The target was a YlbF family regulator from Clostridia, or possibly one domain of it. Its site was an almost entirely helical surface, where aromatic and aliphatic side chains lay among several asparagines and an arginine.

Target sequence: MAKDAITMFKEAAAQLQREEAYLALEGTRKKNDEDEALQQLIGDFNLARIDLNSELSKSADKDQDKVNELNVKVNQLYNDIMANQSMAAYNEAKAELESVMNYVNAIINTAVNGGDPMTVEEPQQGGCSGSCASCSGCH

Starting binder, a 66-residue minibinder: SELIEELREMIEELQEMVDYLLDILENGDENGMSAAEKFEIIDMVMFLQNQIMQLYDMIDELEANQ

Backbone model:
Amino acid sequence: MAKDAITMFKEAAAQLQREEAYLALEGTRKKNDEDEALQQLIGDFNLARIDLNSELSKSADKDQDKVNELNVKVNQLYNDIMANQSMAAYNEAKAELESVMNYVNAIINTAVNGGDPMTVEEPQQGGCSGSCASCSGCH
Amino acid sequence: SELIEELREMIEELQEMVDYLLDILENGDENGMSAAEKFEIIDMVMFLQNQIMQLYDMIDELEANQ
């Protein structure tokens, strides 16, 4: 007995959870939670931001040099979190899974518009999301 | 003045939002937050902080011109 399309989509989604792109993302999520340096940066950000809030709440009695120092520290911690190796690896793995989902969308959209989904090729990984050097039409 | 008092009330509301977000961040591990979810909270805090600093600059300018 042939399966209907919905059942087949459910099975494909379950298979996706066993594939490299999904497993890599799950691995980076676990690595982020185990990354003590990242957790320290997040904690330091939280403390510095609380200290900044406490100083700002003094209004006219605030120490402007302290406010400036804390604001610089908060911004530096934010940039360090963005650049943390575990966070960067997570963002790269997330982008890879999004590329897989774009491919799935292309397959489905081709089929519903009367094309042959079996002929759909994987979209190029060199999209415009930050590496548009070879894409002259990207603004 | 009434304008300065309104700006201070806006700052207080924004600081309460920041306190709420920082509390979520502090409890993030107990609530199972991923690093990406924590970073989204941090992004929101940075946005609110920029607005708070702009409001303080406006108050400083108004007080200097009194």

All structures and binding outcomes described here came from computation, not measurement. The binder presented two helices, with the second supplying most contacts. Each variant altered the binder and was compared with the template, the best design up to that point.

The first variant combined Gln15 to Asn, Asp29 to Asn, Phe39 to Tyr and Gln49 to Met. Gln15 and Asp29 had been peripheral, Phe39 lay against target Tyr78, Ile81, Met82 and Met87, and Gln49 hydrogen-bonded to target Arg49. It ranked lower. Tyr39 left target Tyr78 and Met82, and Met49 could not keep the hydrogen bond; either loss may have mattered.

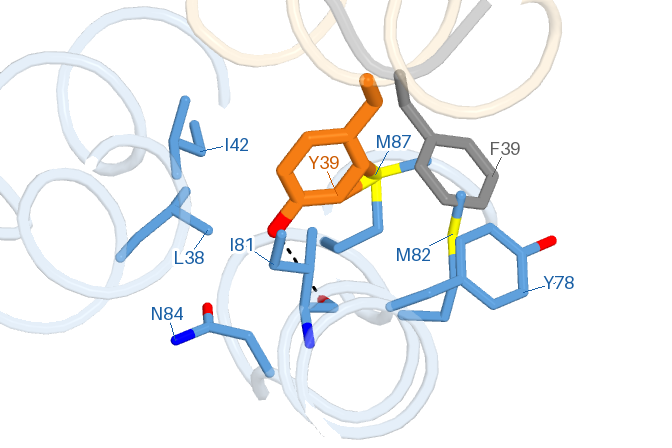
Phe39 to Tyr near target Tyr78, Ile81, Met82 and Met87, with the old side chain gray, the new one orange and target residues blue. These views use one predicted model apiece and draw its polar contacts as dashes; only those that persist from model to model count as bonds in the text.

Next came Arg8 to Leu, Lys38 to Gly, Gln49 to Ser and Ile52 to Ala. Arg8 and Ile52 had only grazed the target, while Lys38 and Gln49 hydrogen-bonded to its Gln39 and Arg49. The predicted effect was strongly negative. The binder could not be placed reliably, perhaps because so much side chain was removed and glycine weakens helices.

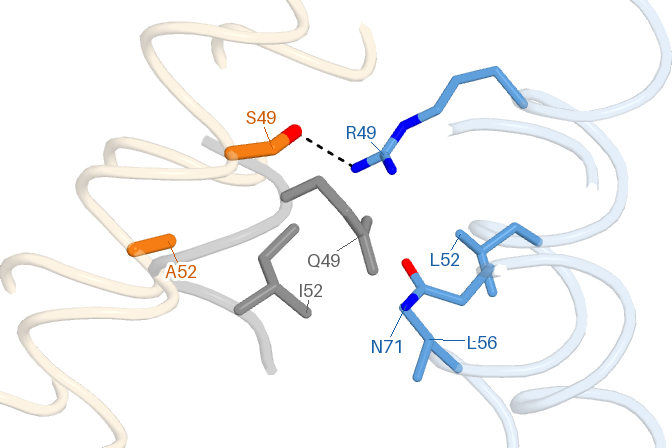
Gln49 to Ser and Ile52 to Ala near target Arg49, Leu52 and Leu56.

Ala35 to Val changed a second-helix residue that touched target Asn32. This variant ranked higher and became the template. Valine kept that contact, reached target Leu38 and Ile42, and made a backbone hydrogen bond to target Asp33. Its extra methyl groups probably filled hydrophobic space beyond alanine's reach.

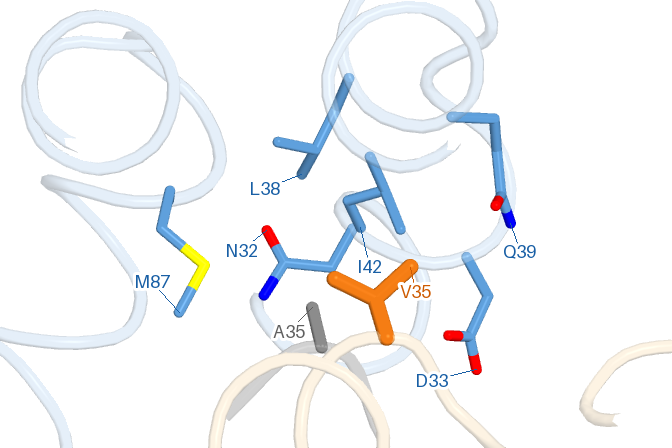
Ala35 to Val beside target Asn32, Asp33, Leu38 and Ile42.

In the first helix, Leu22 to Arg replaced a side chain resting on target Arg49 and Ile50. The replacement was expected to hurt. Arginine touched target Asn46 and Ile50 but brought its charge close to target Arg49, suggesting repulsion where leucine had fitted comfortably.

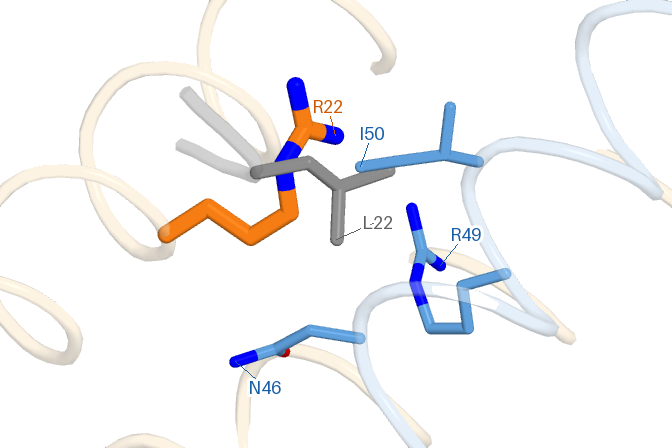
Leu22 to Arg beside target Asn46, Arg49 and Ile50.

Ile42 to Met came with Asp43 to Asn. The isoleucine had nestled among target Ile42, Phe45 and Tyr78, and the aspartate hydrogen-bonded to that tyrosine. The pair ranked lower. Met42 traded target Tyr78 for Asn46 and Asn43 lost the bond, so a weaker hold on the tyrosine was a plausible cause.

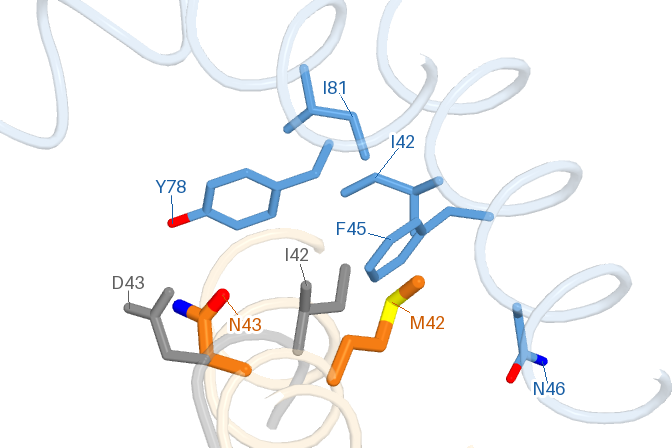
Ile42 to Met and Asp43 to Asn near target Phe45, Asn46 and Tyr78.

Another variant paired Val18 to Ser, at a light contact with target Arg49 and Asn53, with Ile42 to Tyr in the same hydrophobic cluster. It ranked far lower. Ser18 hydrogen-bonded to target Asn53, but Tyr42, like methionine, left target Tyr78 for Asn46. Longer side chains seemed to fit poorly here, although the serine may have shared responsibility.

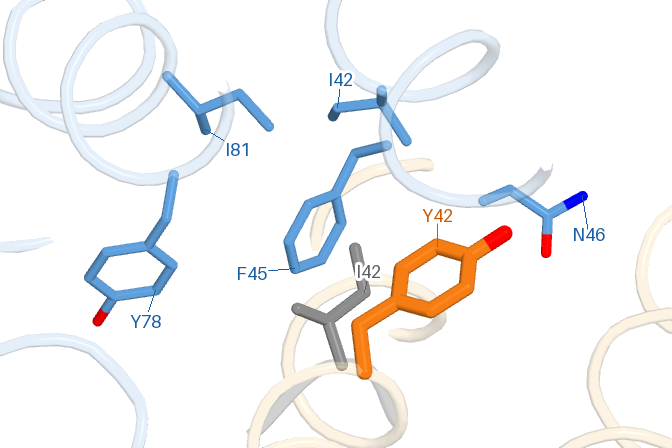
Ile42 to Tyr among target Ile42, Phe45, Asn46 and Tyr78.

Met46 to Ser and Ile52 to Val shortened two side chains, one lying across target Phe45, Val74 and Tyr78, the other skimming target Arg49 and Leu56. The predicted effect was negative. Ser46 hydrogen-bonded to target Arg49 and Val52 met target Leu56, which apparently did not compensate for uncovering the hydrophobic patch.

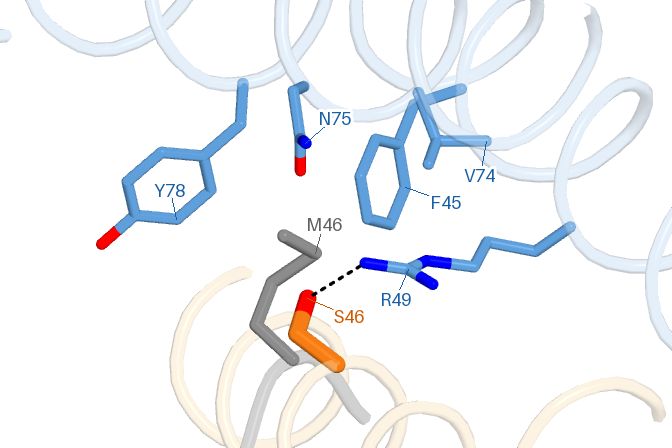
Met46 to Ser near target Phe45, Arg49, Val74 and Tyr78.

Gln15 to Asn returned, now with Asp60 to Ala. The glutamine had brushed target Asn53, Leu56 and Ser57, and the aspartate had no lasting partner. Together they were expected to help, and both entered the template. Asn15 settled against target Leu56, while binder Val18 and Met53 engaged target Arg49 and Asn71. Ala60 stayed clear of the target but may have stabilized its helix; the two contributions could not be separated.

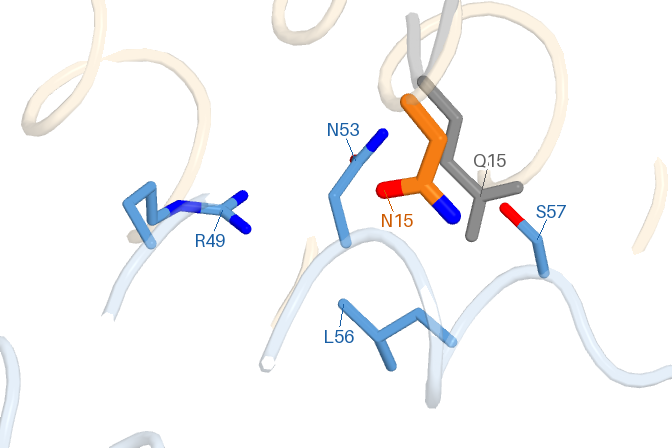
Gln15 to Asn near target Asn53, Leu56 and Ser57.

Asn15 to Tyr, Leu22 to Tyr, Met53 to Tyr and Tyr56 to Leu were tried together. The old residues had contacted, respectively, target Leu56, Arg49 and Ile50, Asn71, and Gln64 and Val67. The variant ranked much lower. Tyr53 hydrogen-bonded to target Asn71, but Tyr15 and Leu56 disengaged and Tyr22 left target Ile50. Three new rings may have been too bulky for the interface.

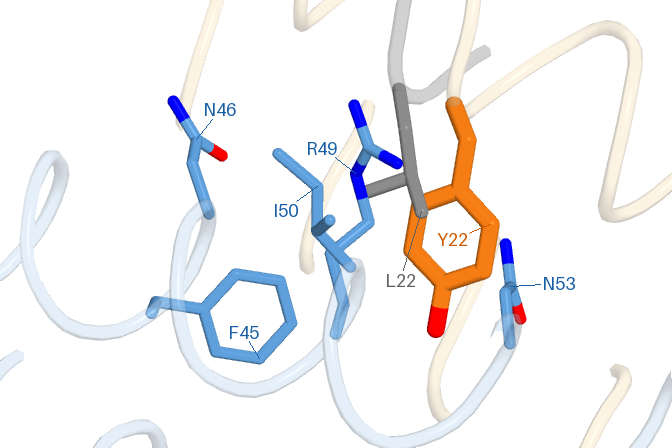
Leu22 to Tyr near target Arg49, Ile50 and Asn53.

Asn15 to Trp accompanied Gln49 to Ser. Asn15 had touched target Leu56, and Gln49 by then hydrogen-bonded to target Arg49 and Asn71 while touching Val74. These replacements were expected to hurt. Trp15 lay against target Asn53 and Leu56, but Ser49 kept only the arginine bond, probably being too short to span both partners.

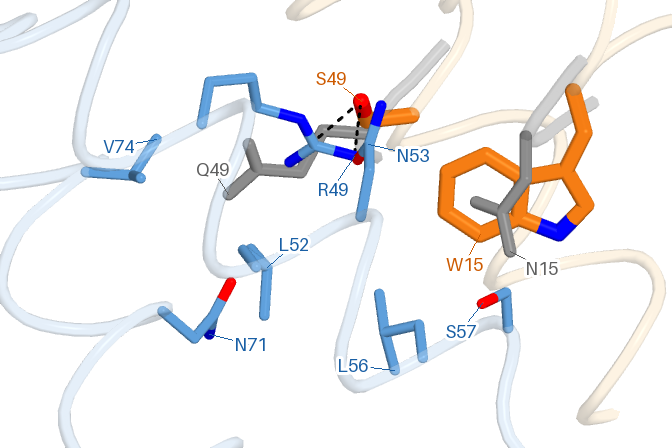
Gln49 to Ser and Asn15 to Trp near target Arg49, Asn53, Leu56 and Asn71.

Phe39 to Met exchanged the ring lying against target Tyr78, Ile81, Met82 and Met87. The ranking hardly moved, and the template stayed. Methionine retained target Ile81 and Met87, suggesting that a flexible nonpolar chain sufficed.

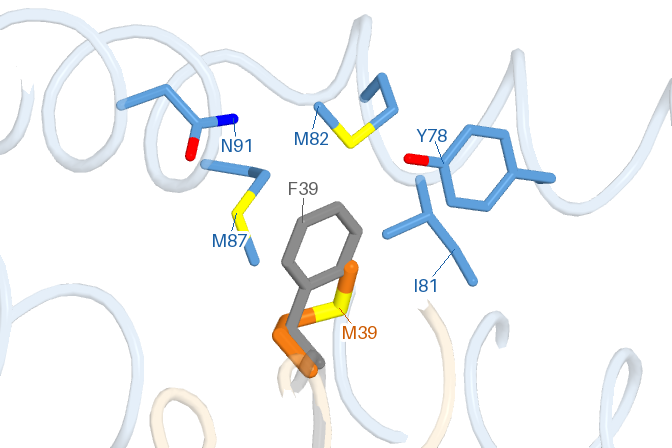
Phe39 to Met among target Tyr78, Ile81, Met82 and Met87.

The following variant carried Ser34 to Lys, Ala36 to Tyr, Met46 to Tyr and Ile52 to Trp. Ser34 had grazed target Asp33, Ala36 touched target Tyr90, Met46 covered the patch around target Phe45, and Ile52 met target Leu56. The predicted effect was large and negative. Tyr46 kept its neighbors and hydrogen-bonded to target Asn75, but Tyr36 lost contact and the binder shifted, pulling its Val18 and Leu22 off target Arg49. The combined bulk likely forced that movement.

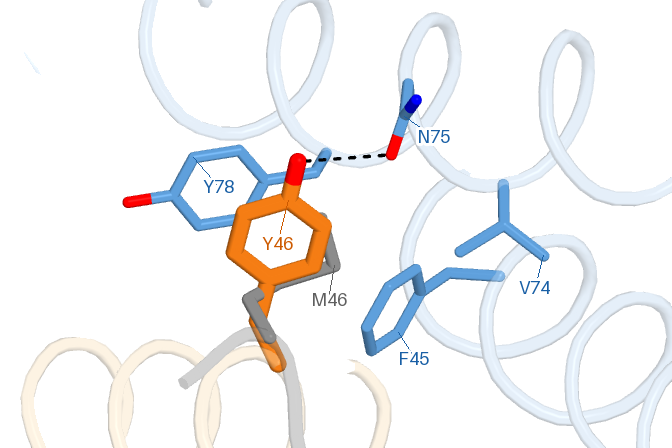
Met46 to Tyr beside target Phe45, Val74, Asn75 and Tyr78.

Asp19 to Arg, Phe39 to Met, Asp43 to Glu and Gln49 to His were then combined. Asp19 had been marginally near target Asn53, Phe39 sat in its hydrophobic patch, Asp43 bonded to target Tyr78, and Gln49 bridged target Arg49 and Asn71. This variant ranked higher, and all four replacements were carried forward. Arg19 reached target Ile50, Glu43 and His49 kept the hydrogen bonds while adding packing, and binder Asn15 gained bonds to target Asn53. Since Met39 alone had been neutral, the gain probably arose among the other three.

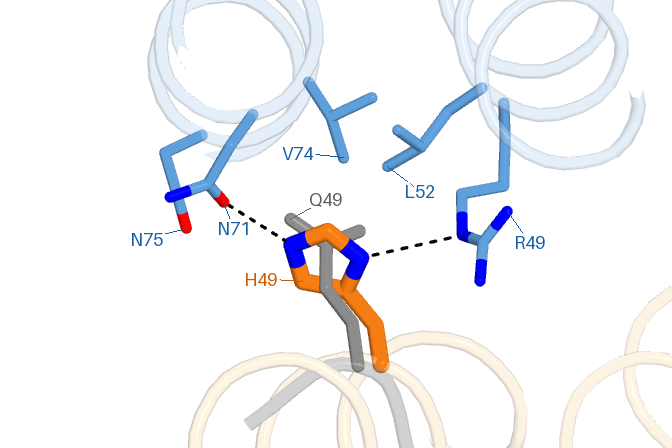
Gln49 to His near target Arg49, Asn71 and Val74.

Glu63 to Gly altered a residue near the binder's C-terminus with no persistent target contact. The predicted effect was neutral, leaving the template unchanged. Glycine made no stable contact either, consistent with a position outside the interface.

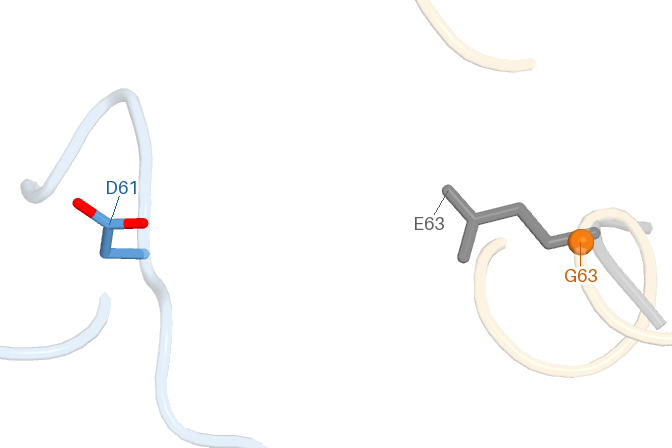
Glu63 to Gly, shown with target Asp61.

Leu22 to Phe and Ile52 to Phe replaced one residue seated on target Arg49 and Ile50 and another glancing off target Arg49 and Leu56. They were expected to hurt considerably. Phe52 touched target Leu56, but Phe22 lost target Arg49, and binder Asn15 lost its packing against target Asn53 and Leu56. Either ring could have displaced the first helix.

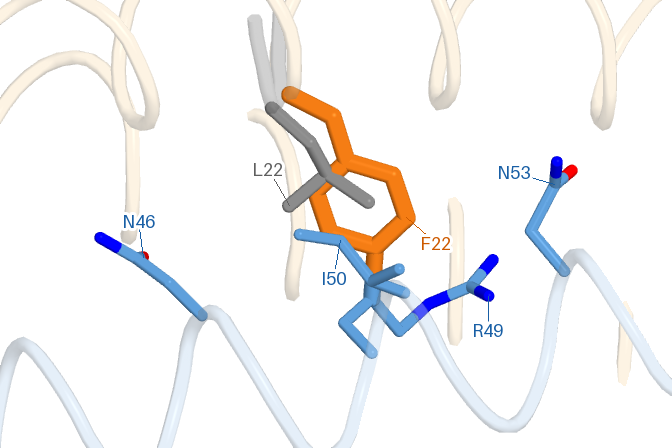
Leu22 to Phe near target Arg49, Ile50 and Asn53.

Tyr56 to Leu, this time alone, removed a ring resting on target Leu56, Gln64 and Val67. It ranked about level with the template and was not kept. Leucine made only faint contact, so this packing apparently contributed little.

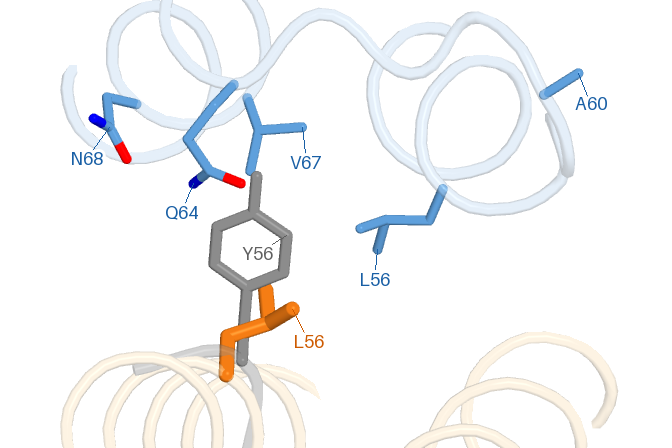
Tyr56 to Leu near target Leu56, Gln64 and Val67.

Arg8 to Ser changed a first-helix residue with no regular target partner. It was expected neither to help nor to hurt, and the template stood. Serine likewise stayed out of the interface, presumably explaining the indifference.

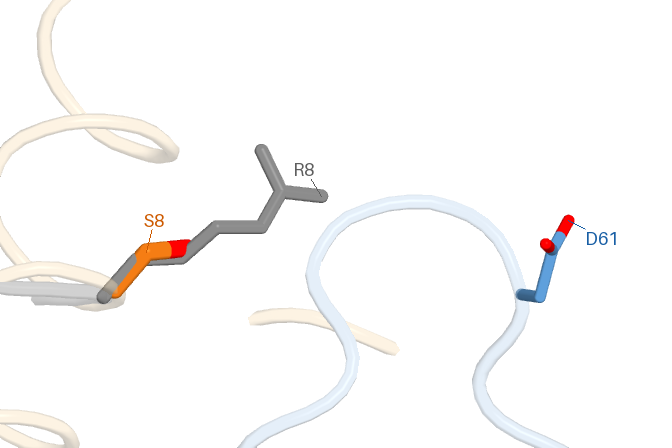
Arg8 to Ser, shown with target Asp61.

Glu26 to Arg, Ile42 to Val, Asn50 to Leu and Glu63 to Pro formed the next variant. Only Ile42, against target Ile42, Phe45 and Tyr78, had made substantial contact. The ranking was essentially unchanged, and none was adopted. The other three positions stayed peripheral, while Val42 retained target Phe45 and Tyr78, suggesting that a compact branched side chain was enough.

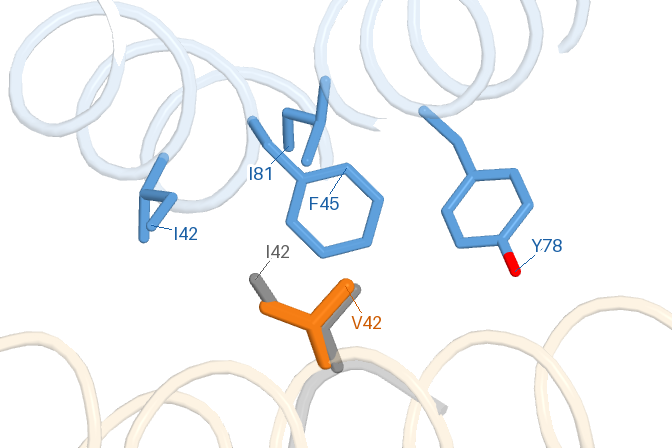
Ile42 to Val among target Ile42, Phe45 and Tyr78.

Tyr56 to Trp was paired with Ala60 to Glu. The tyrosine had contacted target Leu56, Gln64 and Val67, and the alanine was just within reach of target Gln64. The predicted effect was negligible, so the template remained. Both new residues hydrogen-bonded to target Asn68, and Trp56 also reached target Lys62. These added contacts did not explain the flat result.

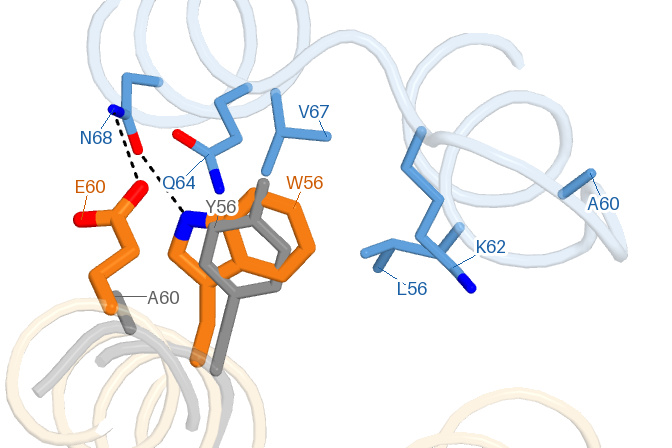
Tyr56 to Trp and Ala60 to Glu near target Lys62, Gln64, Val67 and Asn68.

The best design overall carried Gln15 to Asn, Asp19 to Arg, Ala35 to Val, Phe39 to Met, Asp43 to Glu, Gln49 to His and Asp60 to Ala. It ranked far higher than the starting binder, with a confidently predicted interface.

Final sequence: SELIEELREMIEELNEMVRYLLDILENGDENGMSVAEKMEIIEMVMFLHNQIMQLYDMIAELEANQ

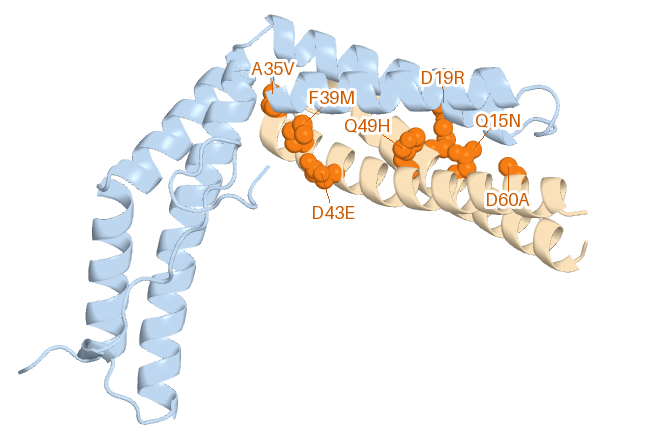
The final complex, with the target pale blue, the binder pale orange and side chains that differ from the start as orange spheres.

The predictions favored moderately sized nonpolar side chains along the binder's second helix: Val35 against target Leu38, Met or Phe at 39 against target Ile81 and Met87, and Ile or Val at 42 with Met46 against target Phe45 and Tyr78. Valine at 35 was the only gain isolated to one replacement. On the first helix, they favored Leu22 over target Arg49 and Ile50.

Around that core, the preferred design placed binder Lys38 at target Gln39, an acid at binder 43 beside target Tyr78, binder His49 between target Arg49 and Asn71, binder Asn15 at target Asn53, and binder Arg19 against target Ile50. Binder positions 8, 56 and 63 were tolerant. The predictions argued against arginine at binder 22 and, less certainly because those replacements came in groups, against aromatic rings at binder 15, 22, 42 and 52, serine at 46 or 49, and losing the hydrogen bonds from 43 and 49.